# An antibody Fv against a PPOX class oxidoreductase

The starting design is an antibody Fv that sits on a largely helical face of a PPOX class F420-dependent oxidoreductase from Chloroflexota. All structures here are predicted, and every binding outcome is computed from them rather than measured.

Target: MANTSAFAALEAHQYINLATFRKTGAAVPTPVWFALEGDCLYILTIHDSGKVKRIRNNPQVTMVPSDSRGSELAGTPTLSGNATIVPFDKQGPGHRALRAKYGWMYSAFGLIWQVRRLTPVIIEVRP

Starting design: VH: QVQLVQSGAEVKKPGSSVKVSCKASGYTFDTHAISWVRQAPGQGLEWIGGILPDIDFTNYNAKFQGRVTITVDKSTTTAYMELSSLRSEDTAVYFCARENQIGKSASLDVWGQGTTVTVSS VL: DIQMTQSPSSLSASVGDRVTITCKASQSIGIALAWYQQKPGKAPKFLIYAASNLHSGVPDRFSGSGSGTDFTLTISSLQPEDFATYFCQQTYSAEYTFGQGTKLEIK

Predicted complex (target, then binder):
């Protein structure tokens, strides 16, 4: 098992609602795919997205299991973490964990982004 | 108790289409992708494509692009694979398989019993 | 397109033998490899994910190892129910591919 303590409650879920924060303190939740590896949680996103900008200003995030629309699942905990934006690395733990979890779906999204010339980055969340 | 139950064997003529069904039970249908894999007589396994029911996201093996359509009906928890413009080399057993998206690795953890499709004149 | 090449194509062995089957990817796939067992007339049965992790209920005589391009499935002491065809599968790319299979026959 990759993550057995801090983020273990998220392991069985396909989506989380990742909340990032505006300078005002207002939360902006977005549903995302995620994968766990070691003590960390990893999310693939685009380098110029709003969530990346918000994380660069305030690394604190919250995470709660959700459906694909961001509707939070009843009876599940809200977890907190500190996010870092790391460069996309095909040899890195984030890429490996996401590909392992999502299989062809992760790789197909990667090809779509490559065709659209979108620059991926990884959000690494630590407890 | 997770089960995938497929429709029965089909005999088809070249140029026609076949639509195979795969009824899923014993799990939350939307949370796992379904793949379709075929096996020609005496041959290995060939991935046809897959669908994630939650967001209706599909991808196909390029070999079948343009001839295959994979769909789901969430209300009946059933996946479908339709292959058109059939040729004799499409004679195979067609399997549906559930992907294991819990944990660290995608894999095909539960398989249907297979549907034999025979294409002959 | 990632090609998966298994070796050997077939082998004969006796109950109690240790058997090793290899799988080679045409490019690095990290640990994105699964193994399946298939008996004649049956659907494949899932054995191993992420190169080395046994699926629930798979006997511990089965083990997997490897990363990158070279992978191994080992059966430490063959049982009568283990005579089957074994397939590796990469889960690295947008289009899954399987090895051609290794048929394990009783000697």
């Amino acid at each position: 098992m990759a993550n057995t303590s801090a983020f273990a409650a998220l392991e069985a879920h396909q989506y989380i609602n990742l909340a990032t924060f505006r300078k005002t303190g207002a939360a902006v939740p977005t549903p995302v795919w995620f994968a766990l590896e070691g003590d960390c949680l990893y999310i693939l996103t685009i380098h110029d997205s709003g969530k990346v900008k918000r994380i660069r200003n305030n690394p604190q995030v919250t995470m709660v299991p959700s459906d694909s629309r961001g509707s939070e699942l009843a009876g599940t905990p809200t977890l907190s973490g500190n996010a870092t934006i790391v460069p996309f690395d095909k040899q890195g733990p984030g890429h490996r964990a996401l590909r392992a979890k999502y299989g062809w779906m992760y790789s197909a999204f990667g090809l779509i982004w490559q065709v659209r010339r979108l620059t991926p980055v990884i959000i690494e969340v630590r407890p | 108790q997770v089960q995938l139950v497929q429709s029965g064997a089909e005999v088809k003529k070249p140029g026609s289409s076949v639509k195979v069904s795969c009824k899923a039970s014993g799990y939350t249908f939307d949370t796992h992708a379904i793949s379709w894999v075929r096996q020609a007589p005496g041959q290995g396994l060939e991935w046809i494509g897959g669908i994630l029911p939650d967001i209706d996201f599909t991808n196909y093996n390029a070999k079948f692009q343009g001839r295959v359509t994979i769909t789901v009906d969430k209300s009946t928890t059933t996946a479908y694979m339709e292959l058109s413009s059939l040729r004799s080399e499409d004679t195979a057993v067609y399997f549906c398989a559930r992907e294991n998206q819990i944990g660290k690795s995608a894999s095909l953890d539960v398989w249907g019993q297979g549907t034999t499709v025979t294409v002959s004149s | 397109d990632i090609q998966m090449t298994q070796s050997p194509s077939s082998l004969s062995a006796s109950v109690g033998d240790r058997v090793t089957i290899t799988c080679k990817a045409s490019q690095s796939i990290g640990i994105a490899l699964a193994w399946y067992q298939q008996k004649p007339g049956k659907a494949p049965k899932f054995l191993i994910y992420a190169a080395s992790n046994l699926h629930s209920g798979v006997p511990d005589r089965f083990s997997g190892s490897g990363s990158g391009t070279d992978f191994t499935l080992t059966i430490s002491s063959l049982q009568p129910e283990d005579f089957a065809t074994y397939f590796c599968q990469q889960t690295y790319s947008a289009e899954y591919t399987f090895g051609q299979g290794t048929k394990l026959e009783i000697k």

H: and L: mark the antibody's heavy and light chains, and unprefixed residues belong to the target. Numbering runs sequentially along each chain.

Trp104 is surrounded by H:Trp47, H:Phe57, H:Asn59 and L:Tyr96, and hydrogen-bonds to H:Glu99. Its neighbour Met105 lies against H:Ala33, H:Leu52 and H:Phe57, while CDR-L3 also reaches Arg99, Ser107 and Ala108.

## CDR-H3 beside Ala100 and Lys101

H:A106F enlarges an alanine whose backbone hydrogen-bonds to that of Ala100. Scored against the target, the mutant shows a predicted loss in affinity. It cannot be placed reliably, but such a close backbone approach probably leaves little room for a ring.

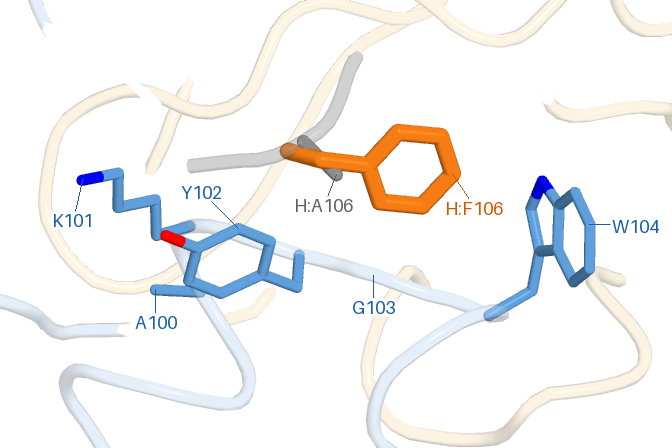
H:A106F laid onto the earlier pose near Ala100 and Trp104, with the old side chain gray, the new one orange and target residues blue. In every panel, a dashed line is a polar contact in that particular model; the text counts only contacts that most of the models share.

H:Q101H replaces a glutamine that has no consistent target partner. We'd expect stronger binding than the starting design's, so this becomes the running best. The histidine packs against Gln14, Tyr102 and Met105, and hydrogen-bonds to the Lys101 backbone and, through its own backbone, to Gln14. CDR-H1 also gains bonds to Gln14 and Arg69, suggesting that the ring helps seat both loops.

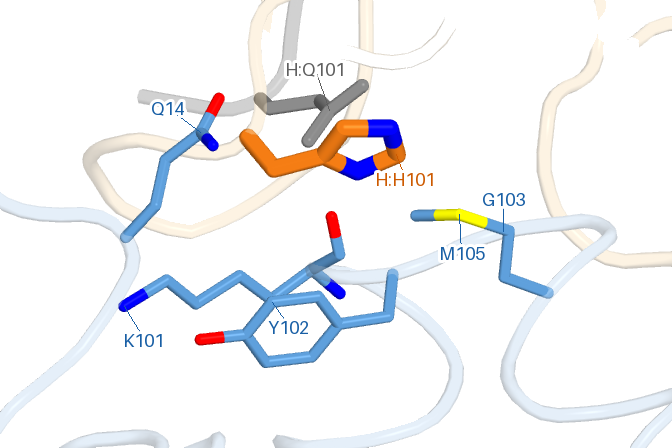
H:Q101H with Gln14, Lys101, Tyr102 and Met105.

H:S105Y changes a serine that only grazes Ala100 and Lys101. Once it is made, the binder is predicted to grip more loosely than the running best. The tyrosine rests on Ala100, but despite gains elsewhere, the H:Asp30 salt bridge to Arg69 and the H:His32 contacts with Gln14 disappear. Its bulk may shift the whole binder.

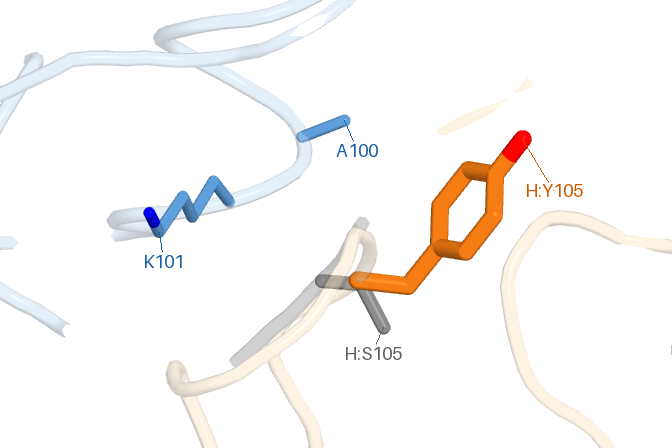
H:S105Y with Ala100 and Lys101.

## The heavy chain around Met105 and Gln14

H:L52V shortens a CDR-H2 leucine lying against Met105. The computed result is a loss in affinity. Valine still reaches Met105 and adds Trp104, while H:His32 stops packing against Gln14. These small changes do not clearly explain the loss.

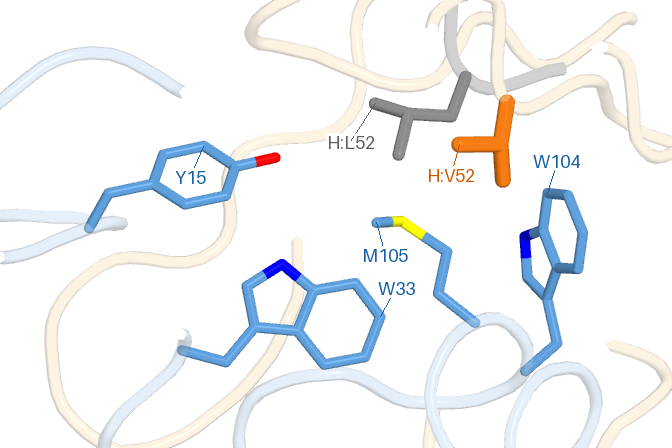
H:L52V with Tyr15, Trp33, Trp104 and Met105.

H:A33E puts an acid in place of the CDR-H1 alanine touching Met105. We'd expect binding to be far weaker than the running best's. No dependable pose emerges, although burying a larger, charged group against methionine is plausibly costly.

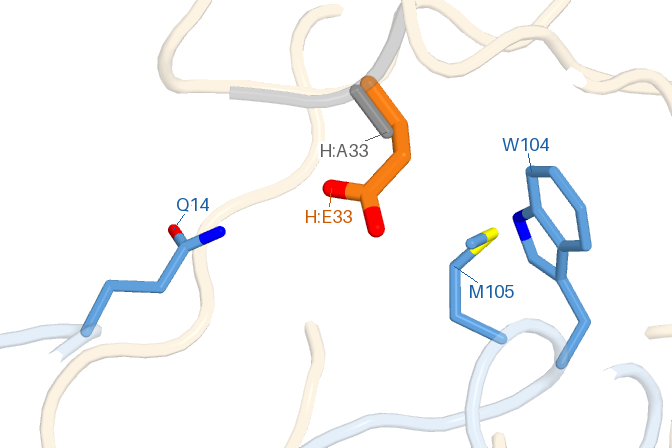
H:A33E with Gln14, Trp104 and Met105.

H:T31D/H:I102L alters a threonine whose backbone bonds to Gln14 and an isoleucine resting on Ala12 and His13. The binder is predicted to grip about as tightly as before, so the running best stands. Leucine keeps the same partners, while aspartate adds packing with Tyr15 and a hydrogen bond to Ser68. Lost contacts from H:His32 and H:Trp47 may offset those gains.

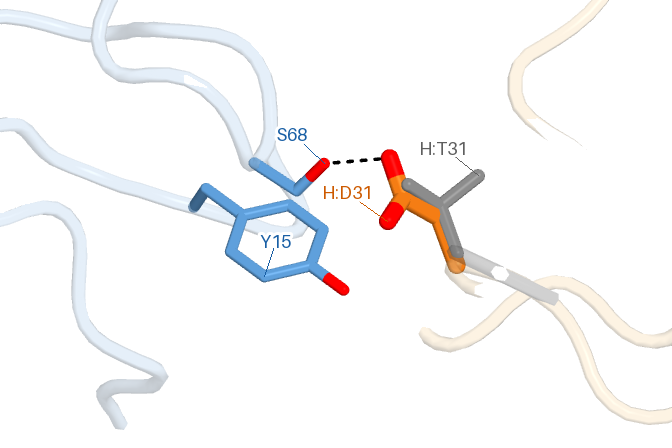
H:T31D with Tyr15 and Ser68, the old binder laid onto the new pose.

H:T31R gives that same Gln14-bonded position a long, positive side chain. Against the target, this yields a predicted loss in affinity. Arginine lies along Tyr15 and Ser68, its backbone bond moves to Tyr15, and H:His32 releases Gln14. The aspartate mutant also loses that histidine contact, so arginine's size or charge may be the problem.

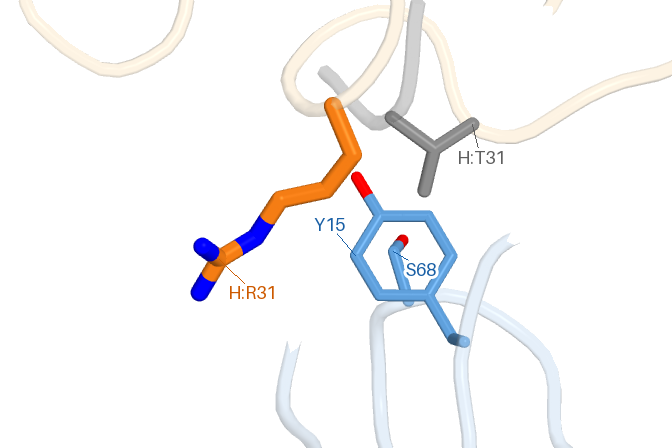
H:T31R with Tyr15 and Ser68, the old binder laid onto the new pose.

H:L52E/H:H101Q swaps the leucine on Met105 for an acid and reverts the histidine spanning Gln14, Tyr102 and Met105. We'd expect far weaker binding, and the mutant's placement is uncertain. Glutamine has already fared worse than histidine, and a charge beside Met105 may add to the cost.

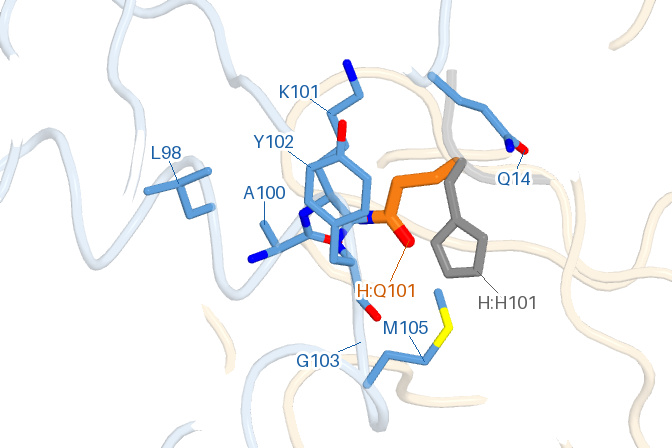
H:H101Q laid onto the earlier pose near Gln14, Tyr102 and Met105.

## CDR-L1

L:G30Y adds a side chain where glycine makes no lasting contact. Once it is made, the binder is predicted to grip far more tightly, and it becomes the running best. Tyrosine hydrogen-bonds to Glu37 and packs against Arg96 and Ala100, and L:Tyr92 now meets Ala100 too. The ring probably covers unused helix surface while carrying its hydroxyl to the acid on the strand.

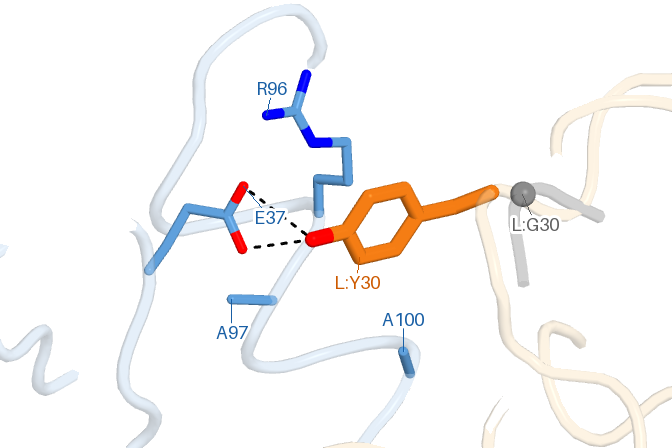
L:G30Y with Glu37, Arg96, Ala97 and Ala100.

## Both chains along the helical face

H:F57L trims the CDR-H2 ring that touches Trp104, Ala108, Phe109 and Ile112. Computed affinity is essentially unchanged, and the running best keeps phenylalanine. Leucine trades Ile112 for Met105, so either hydrophobic shape seems to suit this patch.

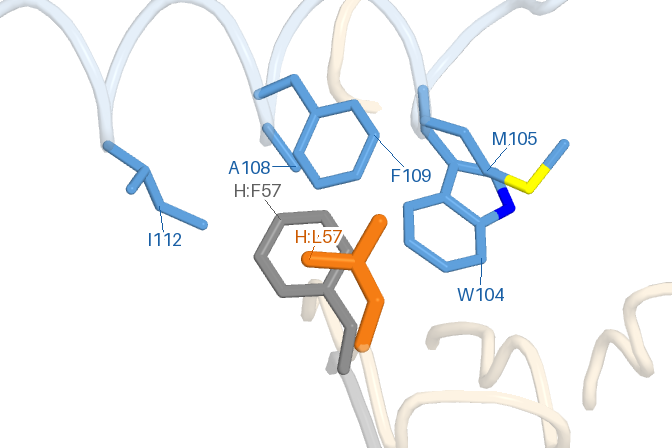
H:F57L with Trp104, Met105, Ala108, Phe109 and Ile112.

H:K104S/L:S93I replaces a lysine bonded to the backbones of Leu36 and Lys101, and a serine that skims Arg99, Gly103, Trp104 and Ser107. We'd expect binding to be far weaker than the running best's. Neither new residue makes more than glancing contact. Losing the lysine's bonds is a likely cause, but the two mutations are not separated.

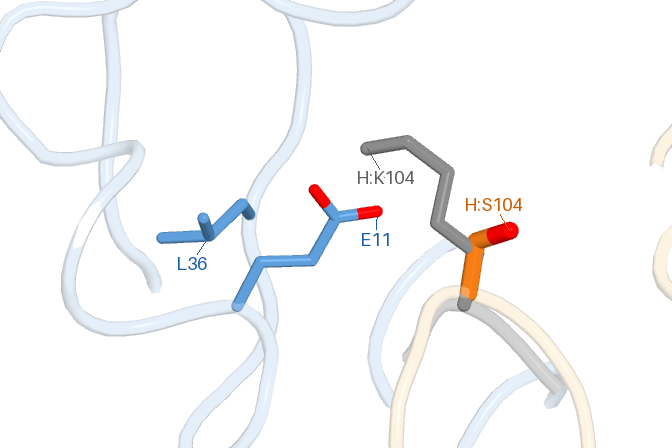
H:K104S with Glu11 and Leu36.

H:H101Y/L:Y30E changes the histidine against Gln14, Tyr102 and Met105, and the tyrosine bonded to Glu37. With both made, the binder is predicted to grip far more loosely. H:Tyr101 keeps the packing but lacks the Lys101 bond, while L:Glu30 only brushes Arg96. Given the earlier gain from L:Tyr30, its removal probably matters, though either mutation could contribute.

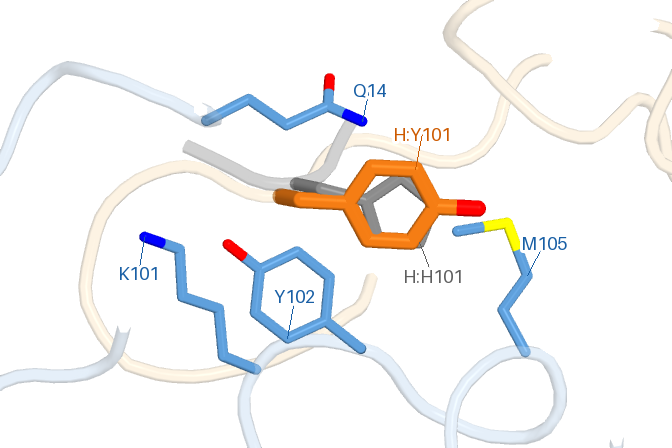
H:H101Y with Gln14, Lys101, Tyr102 and Met105.

H:E99N/L:A94V shortens the glutamate bonded to Trp104 and enlarges an alanine in faint contact with Trp104 and Ser107. The mutant shows a computed loss in affinity. Valine settles against Ser107, but asparagine hardly reaches Trp104, and L:Tyr96 loses its bond to that residue's backbone. The added packing apparently cannot replace the hydrogen bonds.

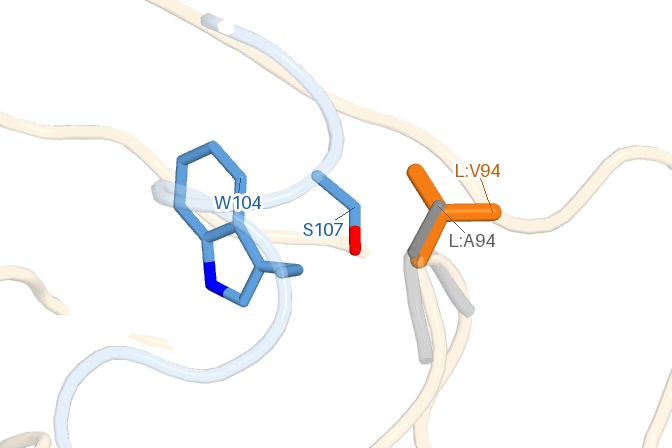
L:A94V with Trp104 and Ser107.

H:H101M exchanges the histidine, with its packing and its Lys101 bond, for a flexible, nonpolar residue. We'd expect binding on par with the running best's, so histidine stays. Methionine contacts Gln14, Tyr102 and Met105 without that bond, suggesting that filling the space is what counts most.

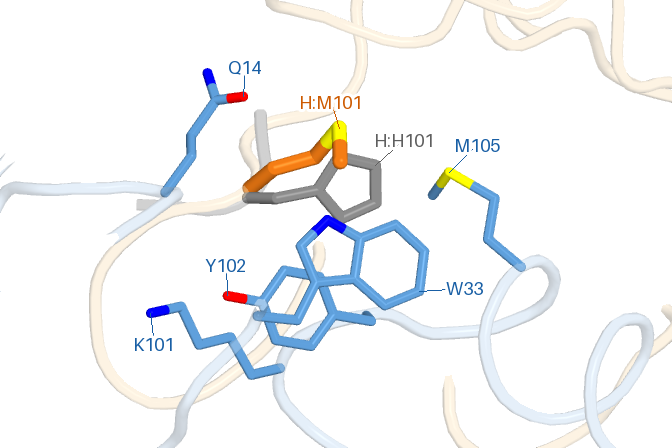
H:H101M with Gln14, Trp33, Tyr102 and Met105.

H:T31D/H:F57L revisits the threonine, whose backbone now bonds to Tyr15, and the phenylalanine on Trp104, Ala108, Phe109 and Ile112. The binder is predicted to grip more tightly, and both mutations are kept. Aspartate hydrogen-bonds to Ser68 and, through its backbone, to Gln14 and Tyr15, despite the nearby like charge of Asp67. Leucine again picks up Met105, and H:Lys104 gains a salt bridge to Glu37. Because H:F57L alone changes little, the aspartate probably helps, though it may need this background.

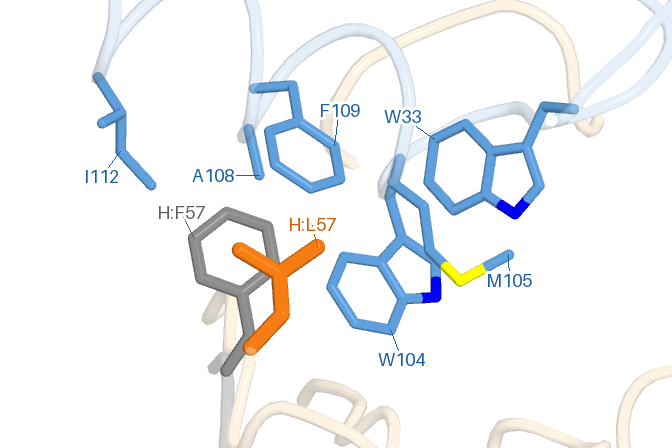
H:F57L with Trp33, Trp104, Met105, Ala108, Phe109 and Ile112.

## The whole interface

The best design overall carries H:T31D/H:F57L/H:Q101H/L:G30Y and is predicted to bind far more strongly than the start.

Final design: VH: QVQLVQSGAEVKKPGSSVKVSCKASGYTFDDHAISWVRQAPGQGLEWIGGILPDIDLTNYNAKFQGRVTITVDKSTTTAYMELSSLRSEDTAVYFCARENHIGKSASLDVWGQGTTVTVSS VL: DIQMTQSPSSLSASVGDRVTITCKASQSIYIALAWYQQKPGKAPKFLIYAASNLHSGVPDRFSGSGSGTDFTLTISSLQPEDFATYFCQQTYSAEYTFGQGTKLEIK

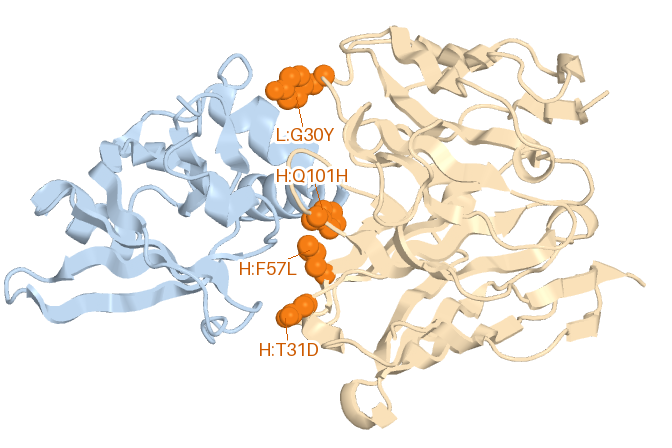
The final complex, with the target pale blue, the binder pale orange and side chains that differ from the start as orange spheres.

The predictions favor a hydrophobic cover over Trp104 and Met105, with alanine at H:33, leucine at H:52, and leucine or phenylalanine at H:57. They also favor histidine or methionine at H:101 to fill the space by Gln14 and Tyr102, and especially tyrosine at L:30 to reach Glu37. Aspartate at H:31 suits Ser68, at least alongside H:Leu57. H:Glu99 and H:Lys104 appear worth keeping as polar anchors, though that evidence comes from double mutants.

The same predictions argue against acids beside Met105, large rings at H:105 and H:106, valine at H:52 and arginine at H:31.